# Exploring a nanobody's interface with mL53

The target is vertebrate mL53, a protein of the mitochondrial ribosome's large subunit. Its site spans a helical surface and neighboring strands and loops.

Target sequence: MAASAAQVVLKTVKSISVRFCPFESNVRATREFLYAVSSSRARSSNINCDVTVDVKHDKSEPVINIIFGDGDRLVMKGAHLTTGEMLSAFNSRCIAKNQKVEEGTKK

Starting nanobody: ELQLVESGGGLVQAGGSLTVSCAASGFTVSTVDMGWSRQAPGKERELVAAIFPDGSTYYADTVKGRFTISRDNAKNTLYLQMNSLKPEDTAMYYCAAHIIYRYGRPIRTSTYWGQGTQVTVSG

Predicted starting complex, target first:
Amino acid sequence: MAASAAQVVLKTVKSISVRFCPFESNVRATREFLYAVSSSRARSSNINCDVTVDVKHDKSEPVINIIFGDGDRLVMKGAHLTTGEMLSAFNSRCIAKNQKVEEGTKK
Amino acid sequence: ELQLVESGGGLVQAGGSLTVSCAASGFTVSTVDMGWSRQAPGKERELVAAIFPDGSTYYADTVKGRFTISRDNAKNTLYLQMNSLKPEDTAMYYCAAHIIYRYGRPIRTSTYWGQGTQVTVSG
Repeated sequence: MAASAAQVVLKTVKSISVRFCPFESNVRATREFLYAVSSSRARSSNINCDVTVDVKHDKSEPVINIIFGDGDRLVMKGAHLTTGEMLSAFNSRCIAKNQKVEEGTKK
Repeated sequence: ELQLVESGGGLVQAGGSLTVSCAASGFTVSTVDMGWSRQAPGKERELVAAIFPDGSTYYADTVKGRFTISRDNAKNTLYLQMNSLKPEDTAMYYCAAHIIYRYGRPIRTSTYWGQGTQVTVSG
């Protein structure tokens, strides 16, 4: 029942930090993103990628912080994005960086 | 199976006191984040108080000094003692639990809600 063929590959990802206030109403997409990037399939693509959850109760909006192996950083504000939008932005960056890594490690 | 059942709501005069209770089953209240949220008609749900496994607490500014959250591990029950009640405190009060399942894949979190108990403050 995957609505799209979104595949999460963490090869080029150093860490994913998911911060949210679980008793607020604006966290569904952030929870779904966490679920997608923490799966067994995703983990097997890079067992060294840290996926962490930071629970707050200060009414702050959800924030997803991603640090890539090349030092680039992606910050997504989960209150304003759907799950699909977050996965699309994340996966497109992962695909582009993976192509660069494979090109650089060839031979 | 996880369940949260609130009770103790009712009608109270302004300046009065009331305690609401939340009986929990399927988990131990001292091991997860527990909270009380309230929702008045036409308004968004608001976290009022929370208590965490280490015993620390959170209170919304609108209730600080008037409300006290506590738990009783022997009864597996969460409490909210509400003092100096104001008409603005009138709302449906919901018990909530937030559970993180970290030791399997995927990492899952869920917030569980009770059915609510009505608190009405007159005067």

All structures and binding effects here are computed, not measured. Numbering is sequential along each chain. Each candidate modifies the template, the best design so far.

## S110Y

Q: Binder S110, in CDR3, grazes target R31. Does S110Y at least match the starting design?

A: Yes, it is predicted to surpass it and becomes the template. Tyrosine also just grazes R31, and binder R108 leaves target Y35, so the contacts don't explain the gain.

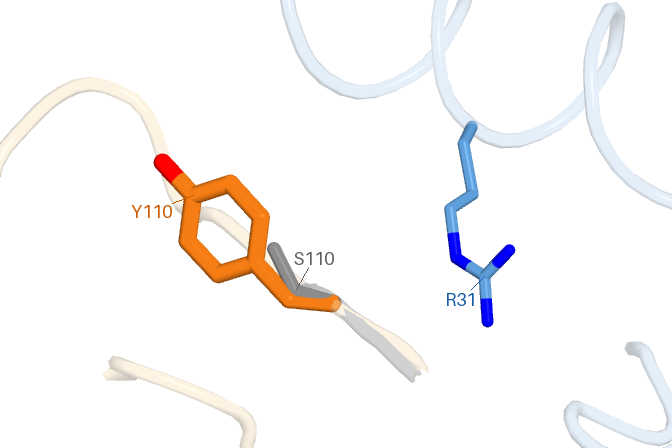
S110Y beside target R31, with the old side chain gray, the new orange and the target blue. Throughout, dashed lines are the polar contacts of just the one model drawn; the text counts only contacts that most of the models share.

## F52I, Y58F and H98D

Q: In CDR2, F52 meets target H57 and Y58 brushes it; CDR3's H98 touches target P22, F23 and V55. Do these substitutions affect binding?

A: Yes, predicted binding weakens greatly, with no reliable pose. Placing aspartate against nonpolar residues may be costly, though no substitution is isolated.

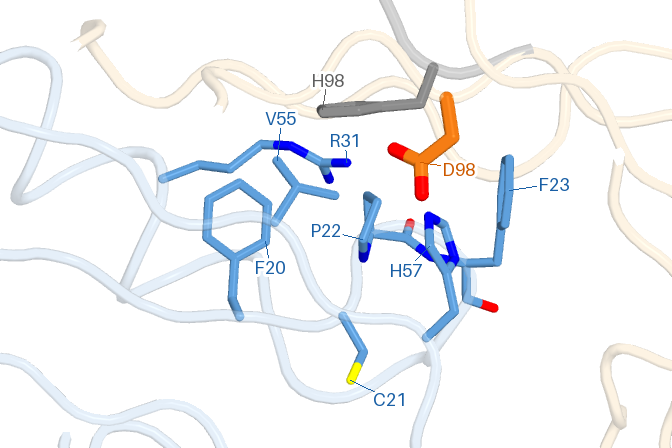
H98D overlaid on the template's pose, near target P22, F23 and V55.

## R105W

Q: CDR3's R105 lies against target S40 and the similarly positive R43. How does R105W change predicted affinity?

A: It falls sharply. Tryptophan touches target S38, R43 and V51. The charge repulsion is gone, but a rigid ring may fit worse than flexible arginine.

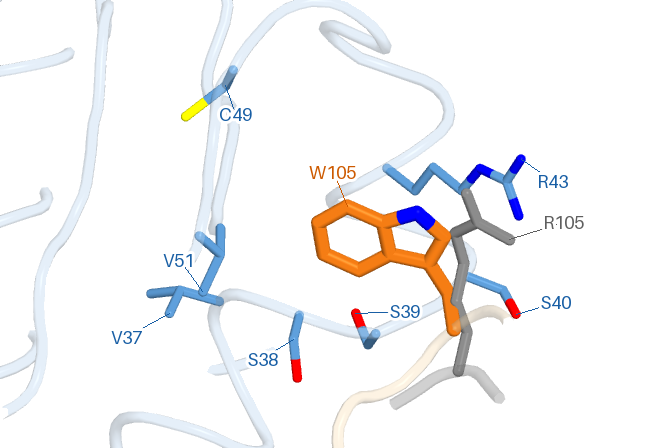
R105W near target S38, S40, R43 and V51.

## A97Y

Q: CDR3's A97 only skims target F23. Does A97Y help or hurt?

A: It hurts predicted binding badly, leaving the pose uncertain. There is probably no room for a large ring at the loop's base.

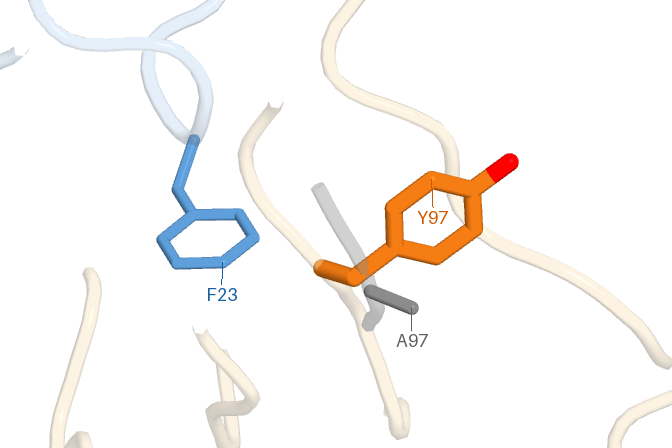
A97Y overlaid on the template's pose, near target F23.

## R105Y

Q: The template retains R105 against target S40 and R43. Would I regret ordering R105Y?

A: Probably; predicted binding worsens, although tyrosine touches and hydrogen-bonds to R43. Both aromatic substitutions lose ground, suggesting that arginine's flexible reach matters.

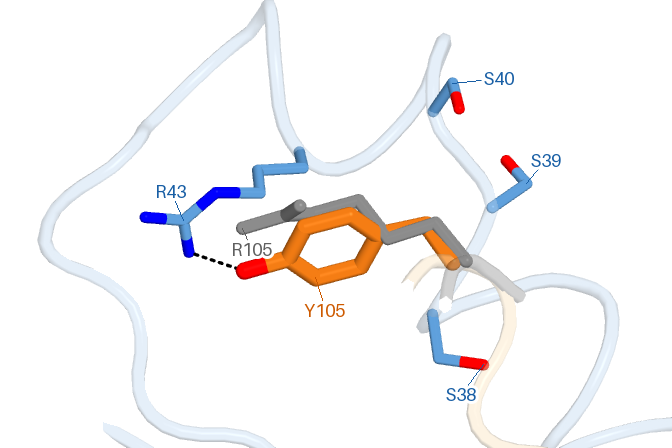
R105Y near target S40 and R43.

## D33H, G35F and F52Q

Q: In CDR1, D33 touches target F23 and hydrogen-bonds to target H57, while G35 grazes F23. Binder F52 also meets H57. Does this candidate hold up against the template?

A: No, its predicted binding falls far short, without a dependable pose. A lost hydrogen bond or crowding from the new phenylalanine could contribute.

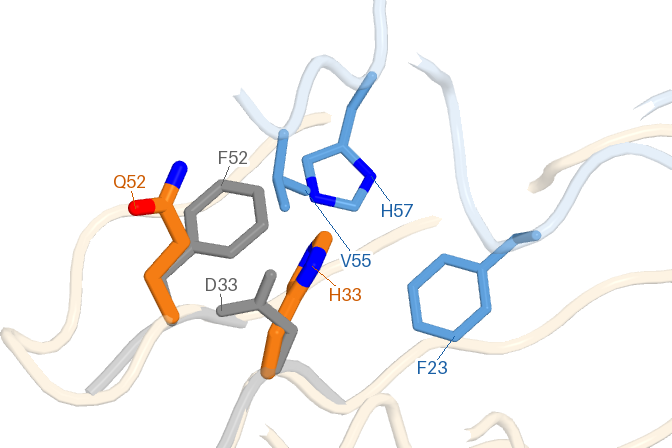
D33H and F52Q overlaid on the template's pose, near target F23, V55 and H57.

## I107R

Q: CDR3's I107 nestles against target L34, S38 and V51, with a backbone hydrogen bond to S38. Does I107R make any difference?

A: Yes, modelled binding is much weaker, and no convincing pose emerges. This largely nonpolar patch probably accommodates a charge poorly.

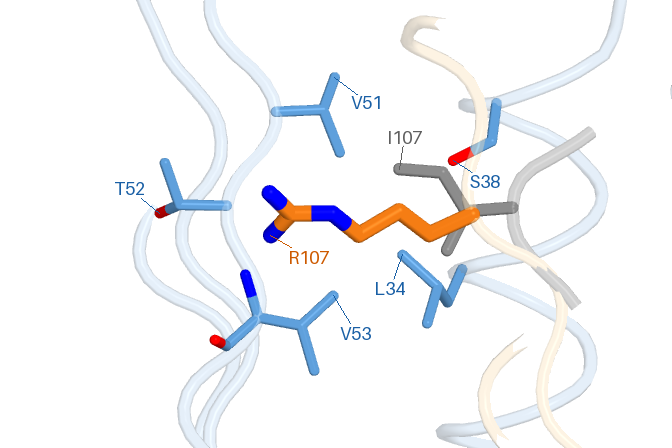
I107R near target L34, S38 and V51.

## T111Y

Q: CDR3's T111 touches target F23 and hydrogen-bonds to the target's R31 and P22 backbone. What happens to predicted affinity with T111Y?

A: It drops steeply, and the pose becomes unreliable. Tyrosine is probably too bulky for the space threonine occupies.

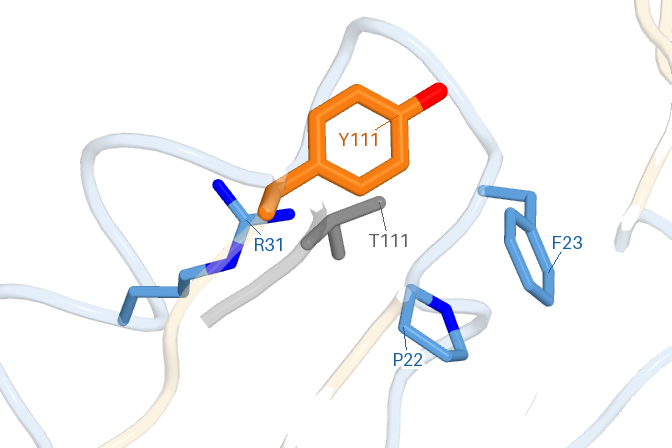
T111Y near target P22, F23 and R31.

## H98F

Q: Binder H98 rests on target P22, F23 and V55. Is H98F a help or a hindrance?

A: It helps predicted binding greatly and joins the template. Phenylalanine keeps those contacts and adds target F20 and R31, suggesting that a nonpolar ring suits this hydrophobic patch better than polar histidine. Elsewhere, binder R105 gains a backbone hydrogen bond to target S40, while binder T111 loses its bond to P22.

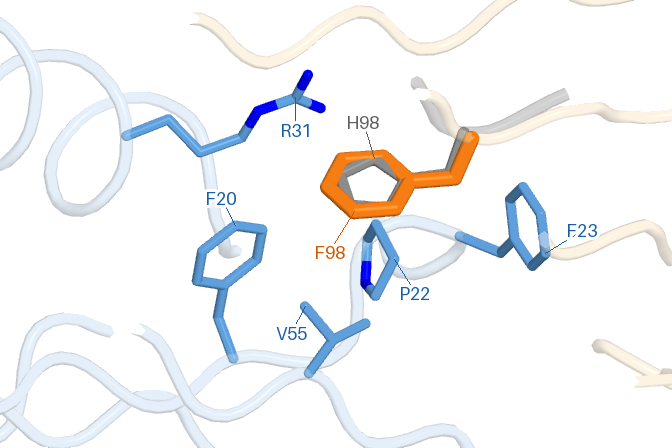
H98F among target F20, P22, F23, R31 and V55.

## D33T, I107L and T109S

Q: Binder D33 hydrogen-bonds to target H57, binder I107 meets target L34, S38 and V53, and CDR3's T109 hydrogen-bonds to target R31. Would I regret this combination?

A: Probably; predicted binding is far worse, with no trustworthy pose. Losing aspartate's charge or the beta-branched shapes at 107 and 109 may matter, but their effects cannot be separated.

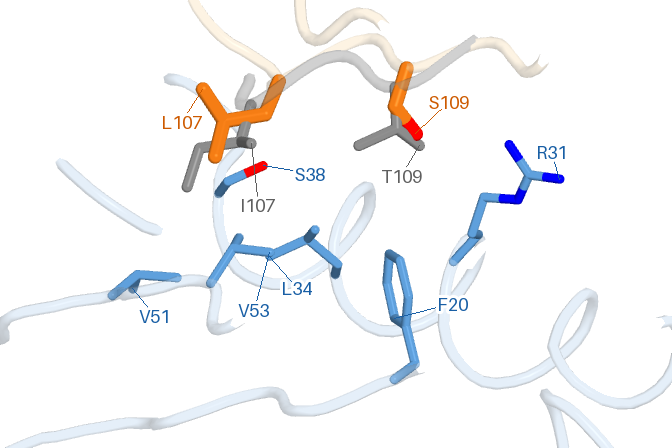
I107L and T109S near target R31, L34, S38 and V53.

## I100L, P106D and T111D

Q: CDR3's I100 touches target V53, and its P106 touches target Y35. Binder T111 meets target F23 and hydrogen-bonds to R31. Is this candidate at least the template's equal?

A: No, it is predicted to be much poorer and cannot be placed confidently. Aspartates beside aromatic surfaces may shed water at too high a cost.

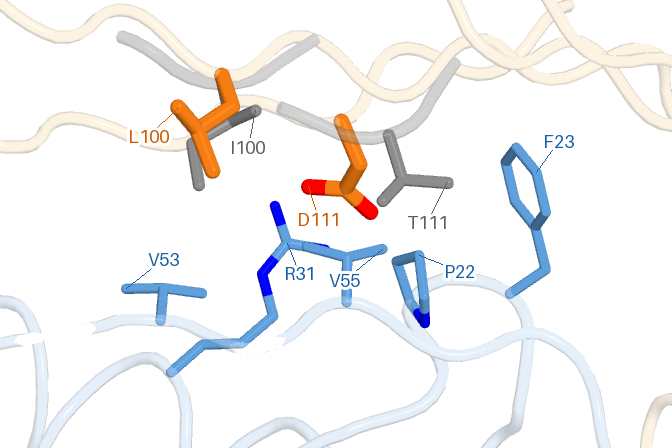
T111D and I100L near target F23, R31 and V53.

## F52E, G104P and T111V

Q: Binder F52 touches target H57, CDR3's G104 has no consistent partner, and binder T111 meets target F23 and R31. Do these substitutions alter binding?

A: Yes, predicted binding strengthens, and all three enter the template. V111 gives up the R31 hydrogen bond but touches target P22 and F23. E52 grazes target V55 and H57, and P104 still lacks a partner. Binder R108 regains target Y35, while binder R102 loses a hydrogen bond to target V53's backbone. Valine may suit its nonpolar neighbors, and proline may stiffen the loop, but no substitution earns individual credit.

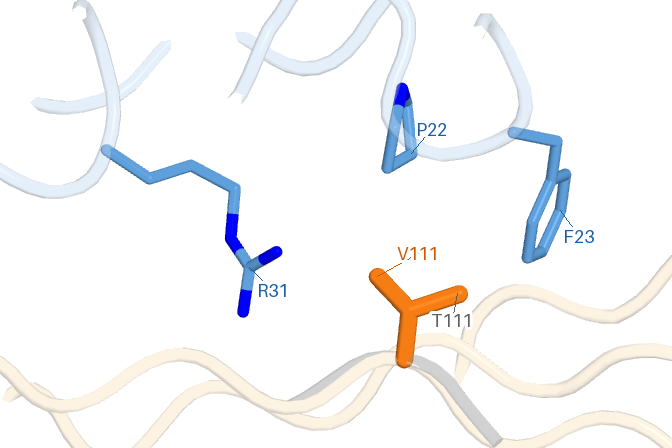
T111V near target P22, F23 and R31.

## D33K

Q: Binder D33 touches and hydrogen-bonds to target H57. How does predicted affinity respond to D33K?

A: It plunges, leaving no credible pose. Lysine cannot accept a hydrogen bond as aspartate does. Every candidate replacing D33 fares poorly, consistent with this pairing being important.

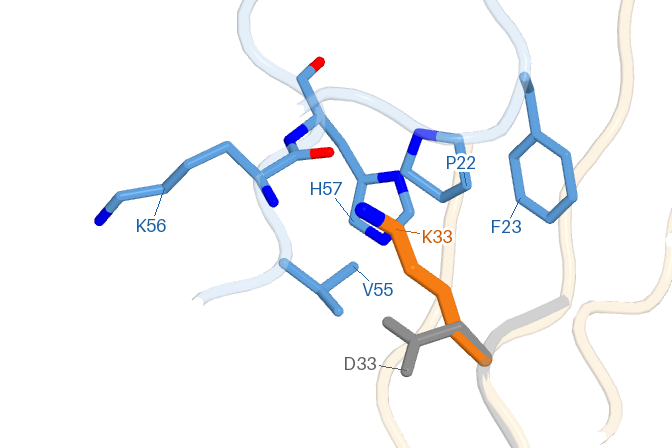
D33K overlaid on the template's pose, near target F23, V55 and H57.

## F98Q, R108F and T109I

Q: In CDR3, F98 covers target F20, P22, F23 and V55. Binder R108 meets target Y35, and binder T109 hydrogen-bonds to target R31. Do these substitutions help or hurt?

A: They hurt predicted binding severely. Q98 keeps only P22 and F23, while F108 touches R31 and Y35. I109 meets target F20, P22 and V53 but loses the bonding to R31. That loss and the missing ring at 98 plausibly outweigh the new contacts.

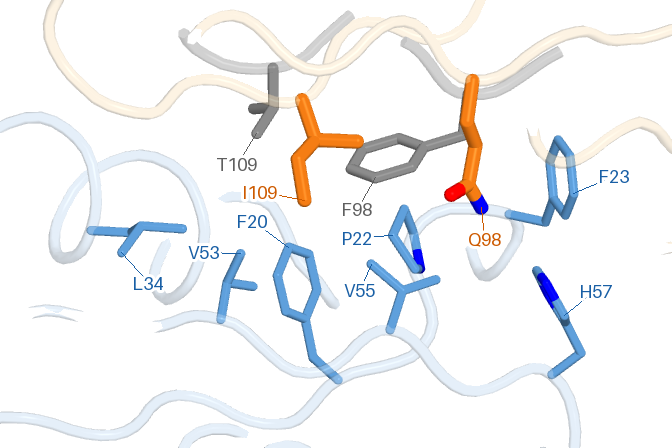
F98Q and T109I near target F20, P22, F23 and V53.

## V111M

Q: Binder V111 sits against target P22 and F23. Is V111M an order I'd regret?

A: Probably; computed binding is far worse. Methionine keeps both contacts and adds target R31, and binder D61 gains a salt bridge to target K59. However, binder D33 and L47 lose packing against target H57, so the longer side chain may shift the whole nanobody.

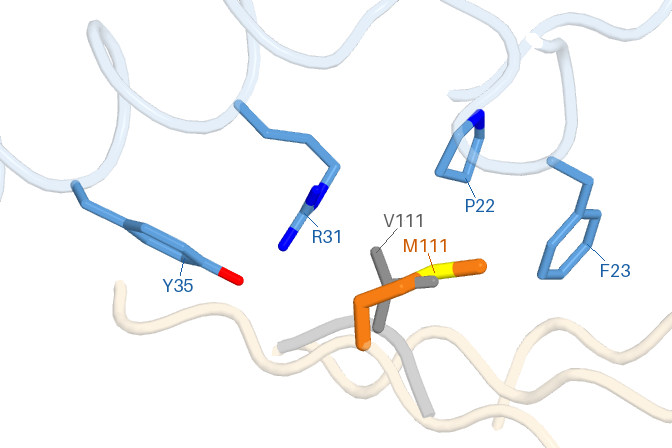
V111M near target P22, F23 and R31, with the template overlaid on the new pose.

## T109M

Q: Binder T109 hydrogen-bonds to target R31 through both side chain and backbone. Does T109M clear the template's bar?

A: No, predicted binding falls short. Methionine keeps the backbone bond and touches target F20, R31 and L34, while binder I107 loses L34. The added packing probably cannot repay the lost hydroxyl bond and disturbed neighbors.

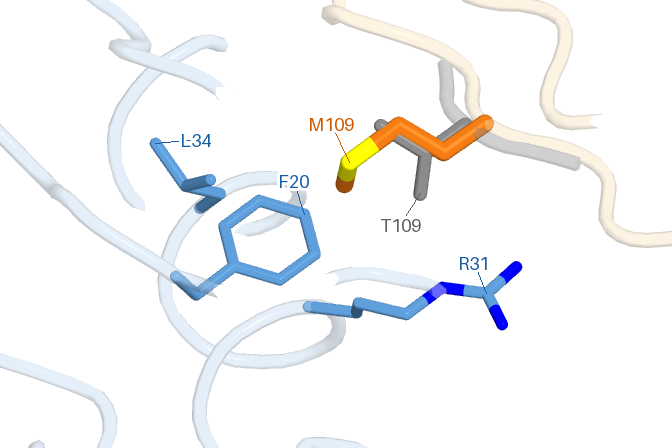
T109M near target F20, R31 and L34.

## P106I

Q: Binder P106 leans on target Y35. Does P106I do anything to binding?

A: Yes, it weakens predicted binding. Isoleucine touches target S40 instead, and binder R105 loses target S38. Proline likely both shapes the loop and fits against the tyrosine ring.

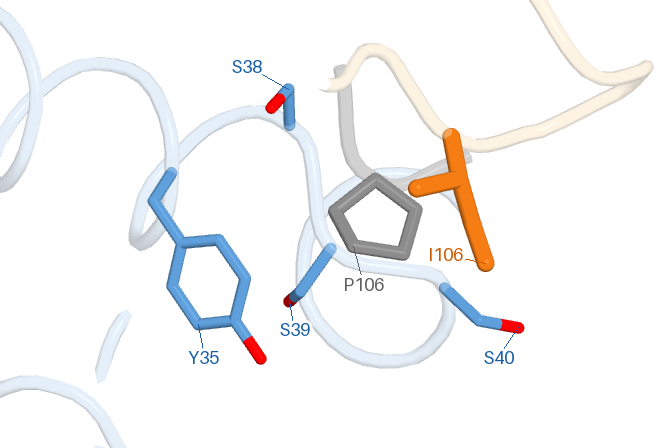
P106I near target Y35, S38 and S40.

## The resulting design

The best design carries F52E, H98F, G104P, S110Y and T111V, and is predicted to bind far better than the start, in a confidently modelled pose.

Final sequence: ELQLVESGGGLVQAGGSLTVSCAASGFTVSTVDMGWSRQAPGKERELVAAIEPDGSTYYADTVKGRFTISRDNAKNTLYLQMNSLKPEDTAMYYCAAFIIYRYPRPIRTYVYWGQGTQVTVSG

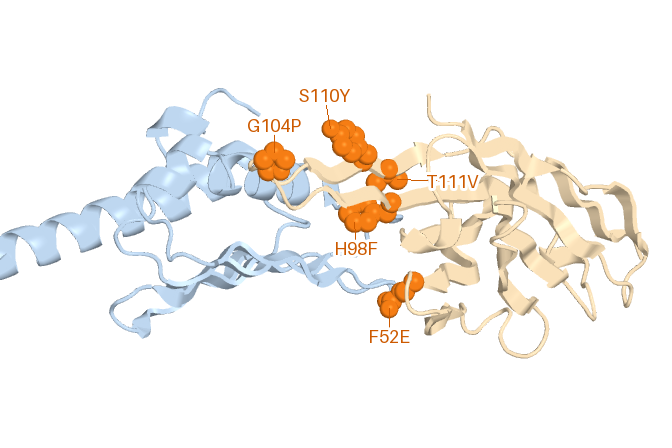
The final complex, with the target pale blue, the binder pale orange and substituted side chains as orange spheres.

## What mL53 wants from a binder

The predictions favor a nonpolar ring at binder position 98, against target F20, P22, F23 and V55. Binder L47, A96, V111 and W113 also surround F23, with compact valine preferred to methionine at 111.

Along the helical surface, they favor binder P106 against target Y35, a branched nonpolar I107 against target L34 and S38, and flexible R105 despite nearby target R43. The polar links to preserve are binder D33 to target H57 and binder T109 to target R31.

They disfavor bulk at binder positions 97 and 111, aromatics at 105, and positive charge at 33 or 107. Extra contacts offer little when they come at the expense of existing packing or hydrogen bonds.